Minibinder variants against nicotinamide-nucleotide adenylyltransferase

The target was nicotinamide-nucleotide adenylyltransferase from Neoptera.

Target sequence: MAPASVVLLACGAFNPPTNMHLRMFEIARDHLHRLGYCNVVGGILSPVHDAYGKKELVSAKHRCEMLHLALQNSGWIRLSDWECHQEGWTRTRLVLQYHQNQLNSLLNSNNESPNKRQRRDDLSWIPDDVRFHSGGPVQVKLLCGADMLESFATPGLWMDEDIDTIVGQHGLVVITREGNNPNKFIYESDLLTKYQSKINIVTEWITNEVSSTKIRRALRRSESVKYLLQESVIDYIHKHGLYGTKDK

Starting binder: MSFERLAQVARAVILLIEKDSDAFKRAVRRFRAFRRAVAATDSEEEKKRLARELLDYLARLLEADDEEILPGESLEEFLRRRMGESGFQKLVNR

In silico complex, binder last:
């Protein structure tokens, strides 16, 4: 029996993108491949719209360029700027549905006559393994941290329809640190328990404490972030005077 | 404002916080405590008081994290900024 094909999707501000944003994908893929019933064929980073408007949120144009630089050595993780081009903030459910629908549409085209495969490649986030062959179905799964899982388990916070789609239809891959027990959140939620088989819990054994908030704080204080971000991202930040670096 | 509307506003505020932030984690946990406290009372006045306390907490949480809310910005102004006027009106006029 062939493994099911999976694309991992993570939403975030990426302000700036850090190595942890990329590490989550690597940790998740290693775990899923070790289980032997999933084949991860791609990863999607989806930056949020400028309408999120945090005090230090640099424009989506800058965040997308920094993501492009951060991904230059990745063979399988891609940037999707679709969310950035919407009219405003977009529900996580809709981000997942859009990307799933586009992959489904591509796969249906691949199964048709060769002439119908000549659509323009203007969706650069589509994994090469999906783009160039007639494959079986591909499932988009949300890649997130344990805090997001806890939020899904919190009664009345998310609409049930959102949980049914995000968790029930797509599924979760949840990165957690050693010593945490996110299974308690699943147990305490009837709705998450219903979808328990759609939730993969993955432990981060080699921890990374670097966050965008800490990076922005260091930059505001004129402290070096060398070796905490990729050099090309650091160079971009200083070149454009982002996060308070313009006066040097 | 009714308990239901206050609670809906609190949900909207929390879901608009960046999910990769300490503020989001704290807001989610405060909302859990709020839901437990509401479940423990039959009093509509106490439910409204609890909802107002939650909104006050969220305002202070966002103000302490000056990356989420602008100086002097109210929760109403925050909502208008993050979801647009149309989205805000749909929230408050339902």
């Amino acid at each position: 029996m062939a493994p099911a094909s999976v694309v991992l999707l993570a939403c975030g501000a990426f302000n700036p993108p850090t190595n942890m944003h990329l590490r989550m994908f690597e940790i998740a893929r290693d775990h899923l491949h070790r289980l032997g019933y999933c084949n991860v064929v791609g990863g999607i980073l989806s930056p949020v719209h400028d309408a999120y408007g945090k005090k230090e949120l640099v424009s989506a144009k800058h965040r997308c360029e920094m993501l492009h630089l951060a991904l230059q050595n990745s063979g399988w993780i891609r940037l999707s700027d679709w969310e950035c081009h919407q009219e405003g903030w977009t529900r996580t459910r809709l981000v997942l549905q859009y990307h799933q629908n586009q992959l489904n549409s591509l796969l249906n085209s691949n199964n048709e006559s060769p002439n119908k495969r000549q659509r323009r490649d203007d969706l650069s986030w589509i994994p090469d393994d999906v783009r160039f062959h007639s494959g079986g179905p591909v499932q988009v799964k949300l890649l997130c941290g344990a805090d997001m899982l806890e939020s899904f388990a919190t009664p009345g916070l998310w609409m049930d329809e959102d949980i049914d789609t995000i968790v029930g239809q797509h599924g979760l891959v949840v990165i957690t640190r050693e010593g945490n027990n996110p299974n308690k959140f699943i147990y305490e939620s009837d709705l998450l328990t219903k979808y328990q088989s759609k939730i993969n819990i993955v432990t981060e054994w080699i921890t990374n404490e670097v966050s965008s908030t800490k990076i922005r704080r260091a930059l505001r204080r004129s402290e070096s972030v060398k070796y905490l971000l990729q050099e090309s991202v650091i160079d971009y930040i200083h070149k454009h005077g982002l996060y308070g670096t313009k006066d040097k | 404002m009714s308990f239901e509307r206050l609670a809906q506003v609190a949900r909207a505020v929390i879901l608009l916080i960046e999910k990769d932030s300490d503020a989001f984690k704290r807001a989610v946990r405060r909302f859990r405590a709020f839901r437990r406290a509401v479940a423990a009372t039959d009093s509509e006045e106490e439910k409204k008081r609890l909802a107002r306390e939650l909104l006050d907490y969220l305002a202070r949480l966002l103000e302490a994290d000056d990356e989420e809310i602008l100086p002097g910005e109210s929760l109403e102004e925050f909502l208008r900024r993050r979801m647009g006027e149309s989205g805000f009106q749909k929230l408050v006029n339902r």

All structures and binding effects were computed, and none was measured.

1. R11A+E68Q outperformed the starting binder in silico and became the running best. In the binder's first helix, alanine still touched target L157 but gave up arginine's hydrogen bond to the G156 backbone. Binder loop residue 68 lost its salt bridge to target K54. These losses do not explain the gain, and neither swap was tested alone.

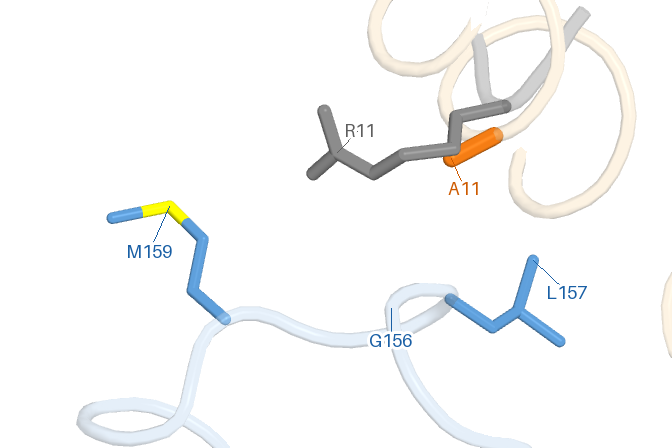
R11A beside target G156, L157 and M159, with the old side chain gray, the new one orange and target residues blue. The close-ups each come from a single predicted structure, whose polar contacts are dashed; the text follows the consensus of the predictions, so the two can differ.

2. I14L+R81A was predicted to diminish binding sharply relative to the running best. Leucine preserved the contact with target L157, but alanine in binder helix 4 removed hydrogen bonds to the backbone of target Y52 and G53. The binder shifted and lost salt bridges to target K55 and R216, so R81 may have helped hold it in place.

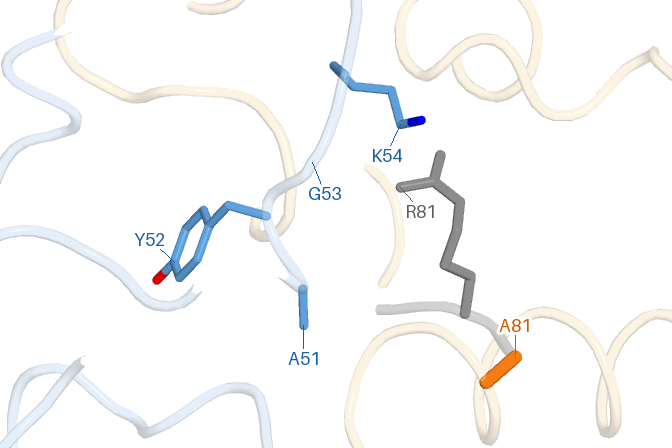
R81A near target A51, Y52, G53 and K54.

3. L16W+D66G improved predicted binding, and both swaps were carried forward. In binder helix 1, L16 had rested against target W89; tryptophan instead lay against target Y52 and K54 and hydrogen-bonded to Y52. Glycine gave up the binder loop's salt bridge to target K55. The large indole, which offers both surface and a hydrogen-bond donor, may have outweighed that loss.

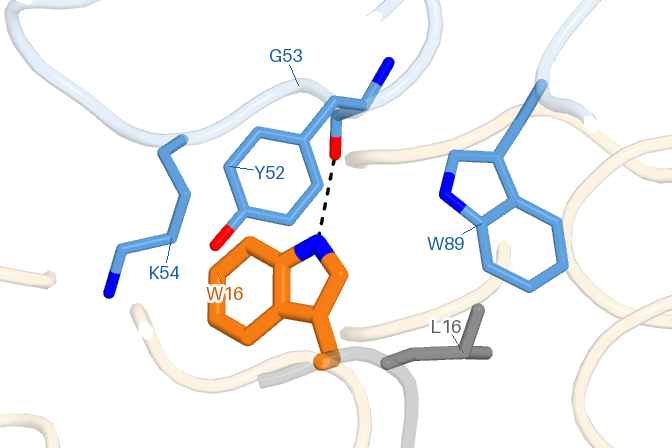
L16W with target Y52, G53, K54 and W89.

4. F24S+F31H greatly underperformed the running best in silico. In binder helix 2, F24 had covered target D147, M148 and S151, while F31 had covered target T154, G156 and L157. The variant could not be placed reliably, leaving its contacts unknown. Smaller, more polar side chains probably supplied too little nonpolar surface.

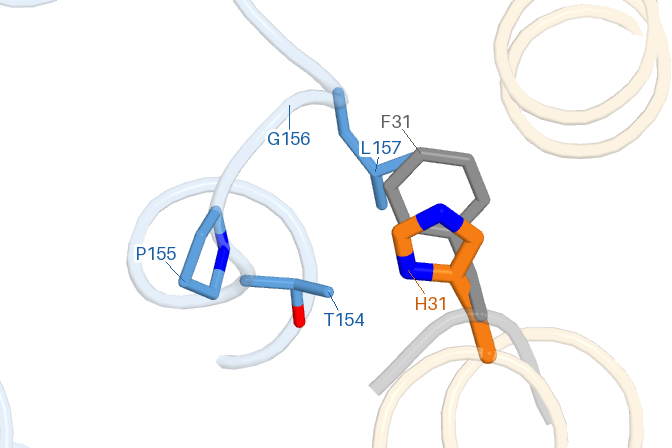
F31H beside the target loop from T154 to L157.

5. With F31W+E67Q, predicted binding was essentially unchanged, and the running best stood. Tryptophan retained phenylalanine's contacts and added a hydrogen bond to the backbone of target P155. In the binder loop, glutamine traded a salt bridge to target K54 and a hydrogen bond to K55 for one to the Y52 backbone. The swaps may have been neutral or offset each other.

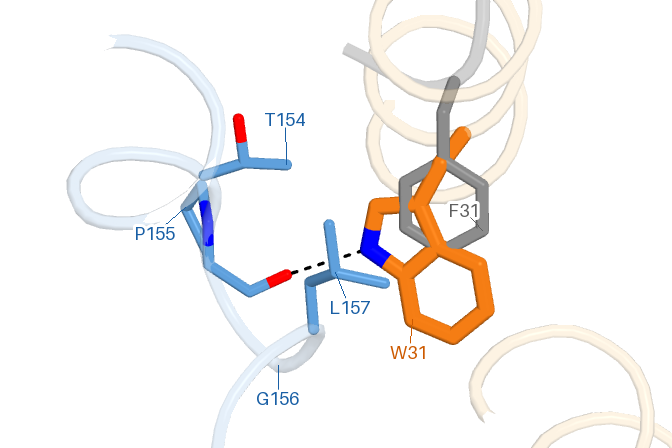
F31W with target T154, P155, G156 and L157.

6. K25R+Q68E was predicted to boost binding and became the running best. Arginine in binder helix 2 lay against target D147, as lysine had, while the restored E68 only grazed target K55. Both charges complement those neighbours, but no new contact accounted for the improvement.

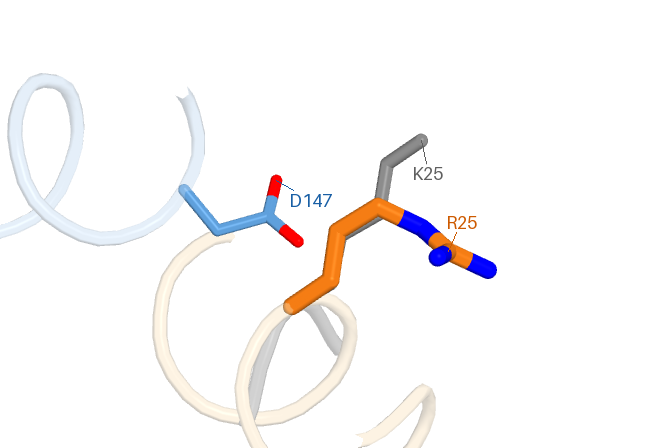
K25R next to target D147.

7. F31Y+E67R reduced predicted binding. Tyrosine kept the ring's contacts and added a hydrogen bond to the backbone of target G156. Arginine removed the salt bridge from position 67 to target K54, and binder W16 lost its contact with that lysine. A positive charge beside target K54 and K55 was plausibly unfavorable, though the added hydroxyl could also have mattered.

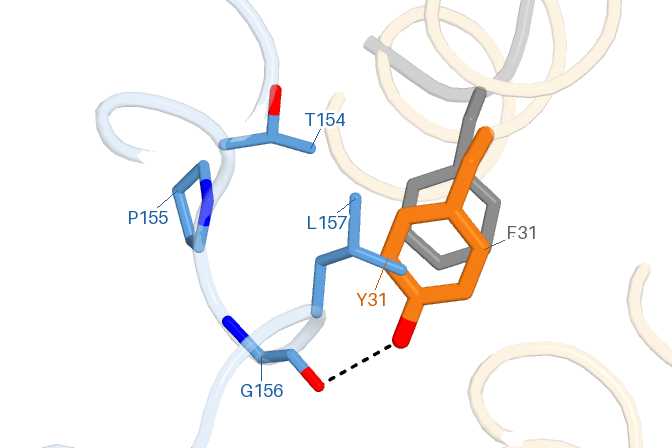
F31Y alongside target T154, P155, G156 and L157.

8. R82N+K90Q left predicted binding about the same and was not kept. Asparagine in binder helix 4 still touched target G53 but no longer hydrogen-bonded to it. Glutamine in helix 5 preserved the hydrogen bonds to target W89 and R91, suggesting that neither binder position needed a positive charge.

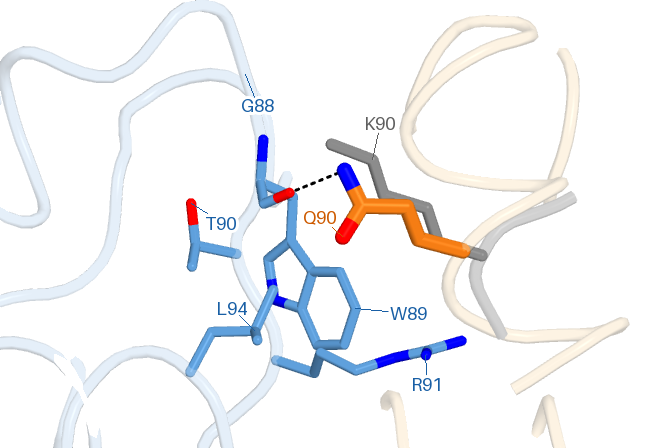
K90Q near target G88, W89, T90, R91 and L94.

9. Predicted binding fell steeply with L15Y+M83F. Binder L15 had nestled against target L157 and W158; tyrosine kept W158 but exchanged L157 for W89. In binder helix 4, phenylalanine retained methionine's contact with target Y52 and lost the one with W89. Rigid rings may fit these sites less well than aliphatic chains, although either swap could have caused the drop.

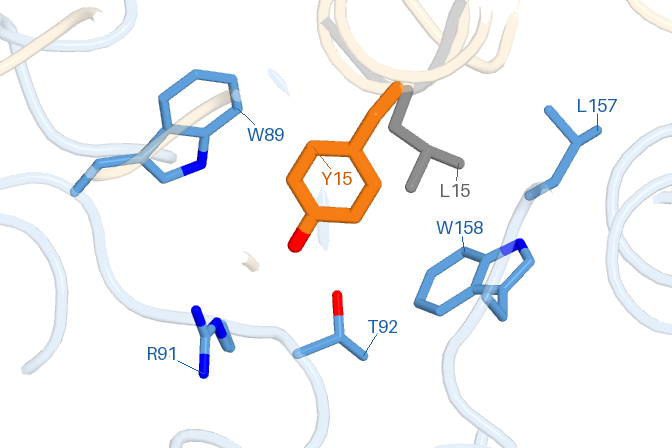
L15Y among target W89, R91, T92, L157 and W158.

10. S21T+E67P underperformed in silico. Binder loop residue 21 stayed at the fringe of target D147 and T213. Proline made a backbone hydrogen bond to target K55 but lacked glutamate's salt bridge to K54, and binder W16 lost its hydrogen bonds to target Y52. The missing charge or a stiffer loop may have been responsible.

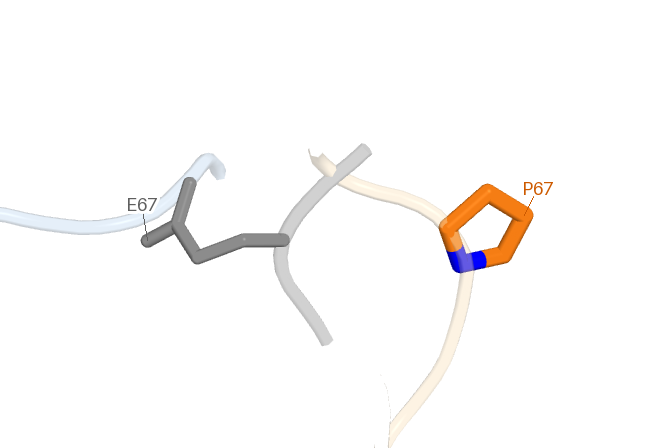
E67P, with the old binder superimposed on the new pose.

11. F31V+L91M was predicted to diminish binding. Valine reached only target T154, whereas phenylalanine had also covered G156 and L157. Methionine in binder helix 5 met target W89 just as leucine had, making the shorter side chain at position 31 the likelier cause.

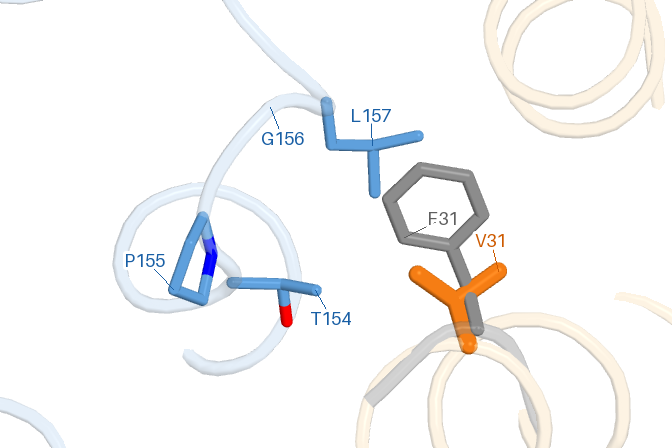
F31V facing target T154, P155, G156 and L157.

12. For M83V+K90W, predicted binding was reduced. Valine only skimmed target Y52 and W89, both of which the longer methionine had pressed against. Tryptophan kept a hydrogen bond to the backbone of target W89 but lay against R91 and L94. Looser packing around the two target aromatics may explain the decline.

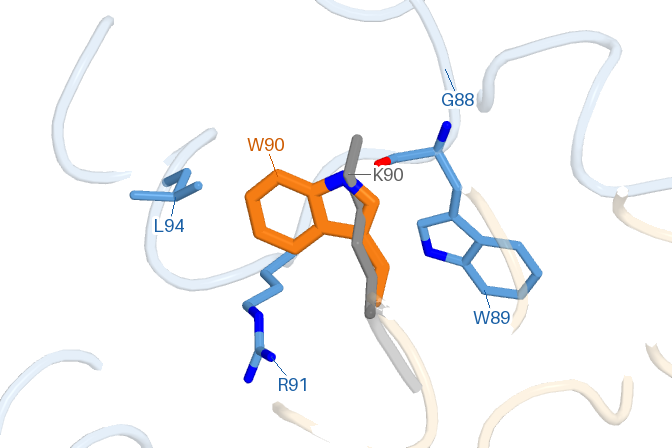
K90W with target G88, W89, R91 and L94.

13. F24Y+F31V underperformed by a wide margin in silico. Valine again lost target G156 and L157. Tyrosine stayed against target D147 but replaced packing at S151 with a hydrogen bond, and binder K19 lost touch with target M148. The larger drop than in variant 11 suggests that a hydroxyl was poorly accommodated at position 24.

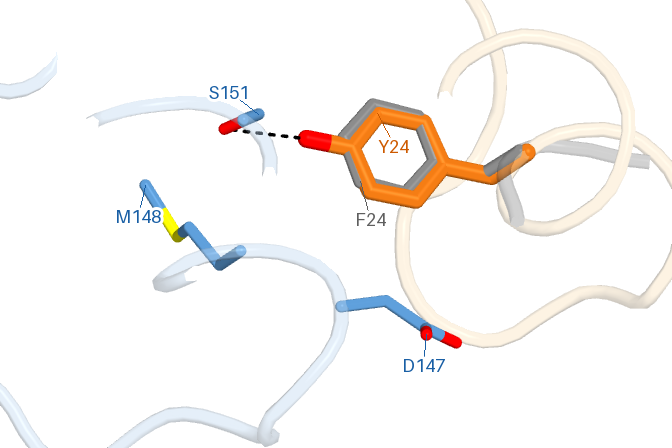
F24Y beside target D147, M148 and S151.

14. F31V+G66Q greatly reduced predicted binding. Binder F31 had spanned target T154, G156 and L157, while G66 had scarcely reached target K55. No dependable arrangement emerged for the new complex. Since other F31V variants could still be placed, glycine's backbone freedom may have mattered to the binder loop.

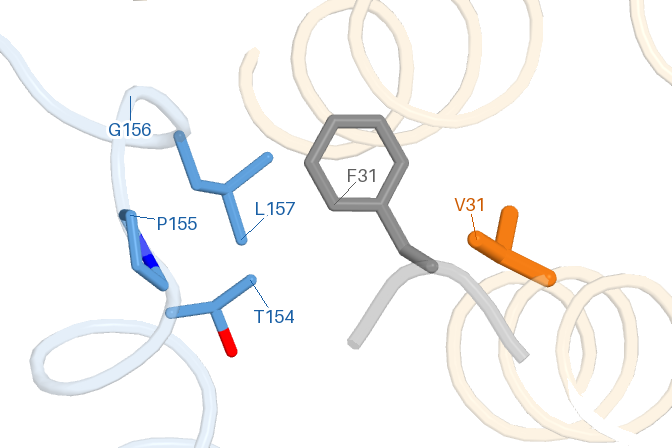
F31V near target residues T154 through L157.

15. W16K+E67Q underperformed the running best in silico. Lysine leaned on target W89, abandoning tryptophan's contacts with Y52 and K54, and glutamine again lost the salt bridge to target K54. E67Q had been tolerated alongside F31W, which points tentatively to the loss of W16.

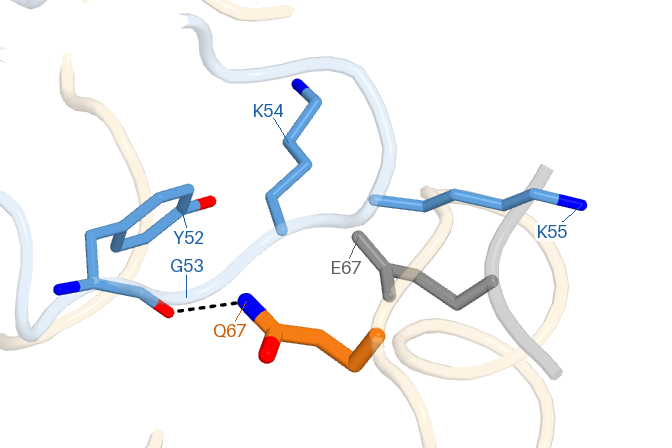
E67Q with target Y52, G53, K54 and K55.

16. R35Q+R94Q made no appreciable difference to predicted binding and was not retained. Q35 in binder helix 2 gained a hydrogen bond to the backbone of target P155, while the terminal Q94 let go of target R91, L157 and M159. Either these contacts counted for little or the changes balanced.

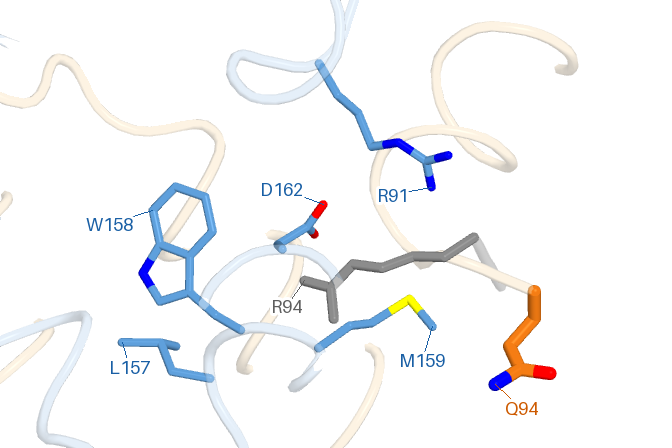
R94Q near target R91, L157, W158, M159 and D162.

17. Predicted binding was about level with the running best for D22E+R35A, which was not adopted. Both swaps lay in binder helix 2. Neither acid at position 22 held a lasting target contact, and position 35 only brushed target P155 before and after, consistent with peripheral roles.

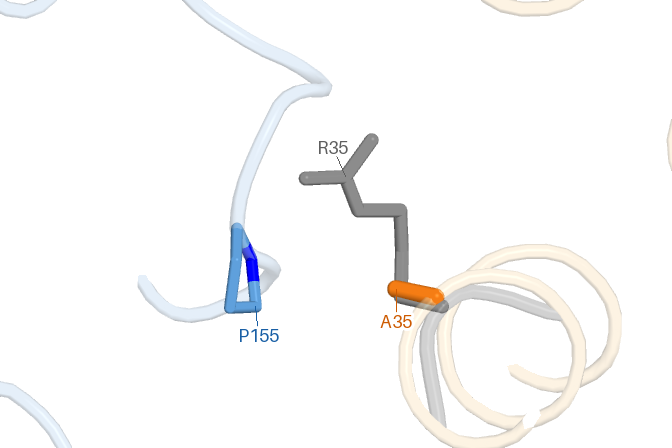
R35A next to target P155.

The best design overall was variant 6, which far outperformed the start in silico. It carried R11A+L16W+K25R+D66G, with position 68 back at its original glutamate.

Final binder: MSFERLAQVAAAVILWIEKDSDAFRRAVRRFRAFRRAVAATDSEEEKKRLARELLDYLARLLEADGEEILPGESLEEFLRRRMGESGFQKLVNR

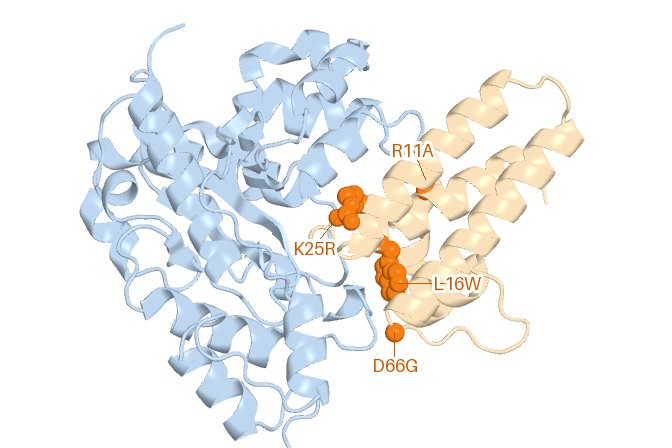
The final complex, with the target pale blue, the binder pale orange and side chains that differ from the start as orange spheres.

Against this target, the predictions favored a largely nonpolar face on the binder's first two helices: leucine at 15 against target L157 and W158, phenylalanine at 24 against target D147 and S151, and phenylalanine, or perhaps tryptophan, at 31 across the target's T154 to L157 loop. Around target Y52, they favored tryptophan at binder position 16 and a long, flexible methionine at 83. Polar support came from binder E67 near target K54 and binder R25 near target D147, while binder R29 and R32, never varied, formed salt bridges to target E150. Binder A11, G66 and R81 also appeared worth keeping, whereas positions 22, 35, 82 and 94 tolerated the swaps tried.

Because swaps came in pairs, these preferences are inferences. The predictions disfavored variants that shortened binder residues 31, 81 or 83, made 24 more polar, put rings at both 15 and 83, placed lysine at 16, or placed arginine or proline at 67.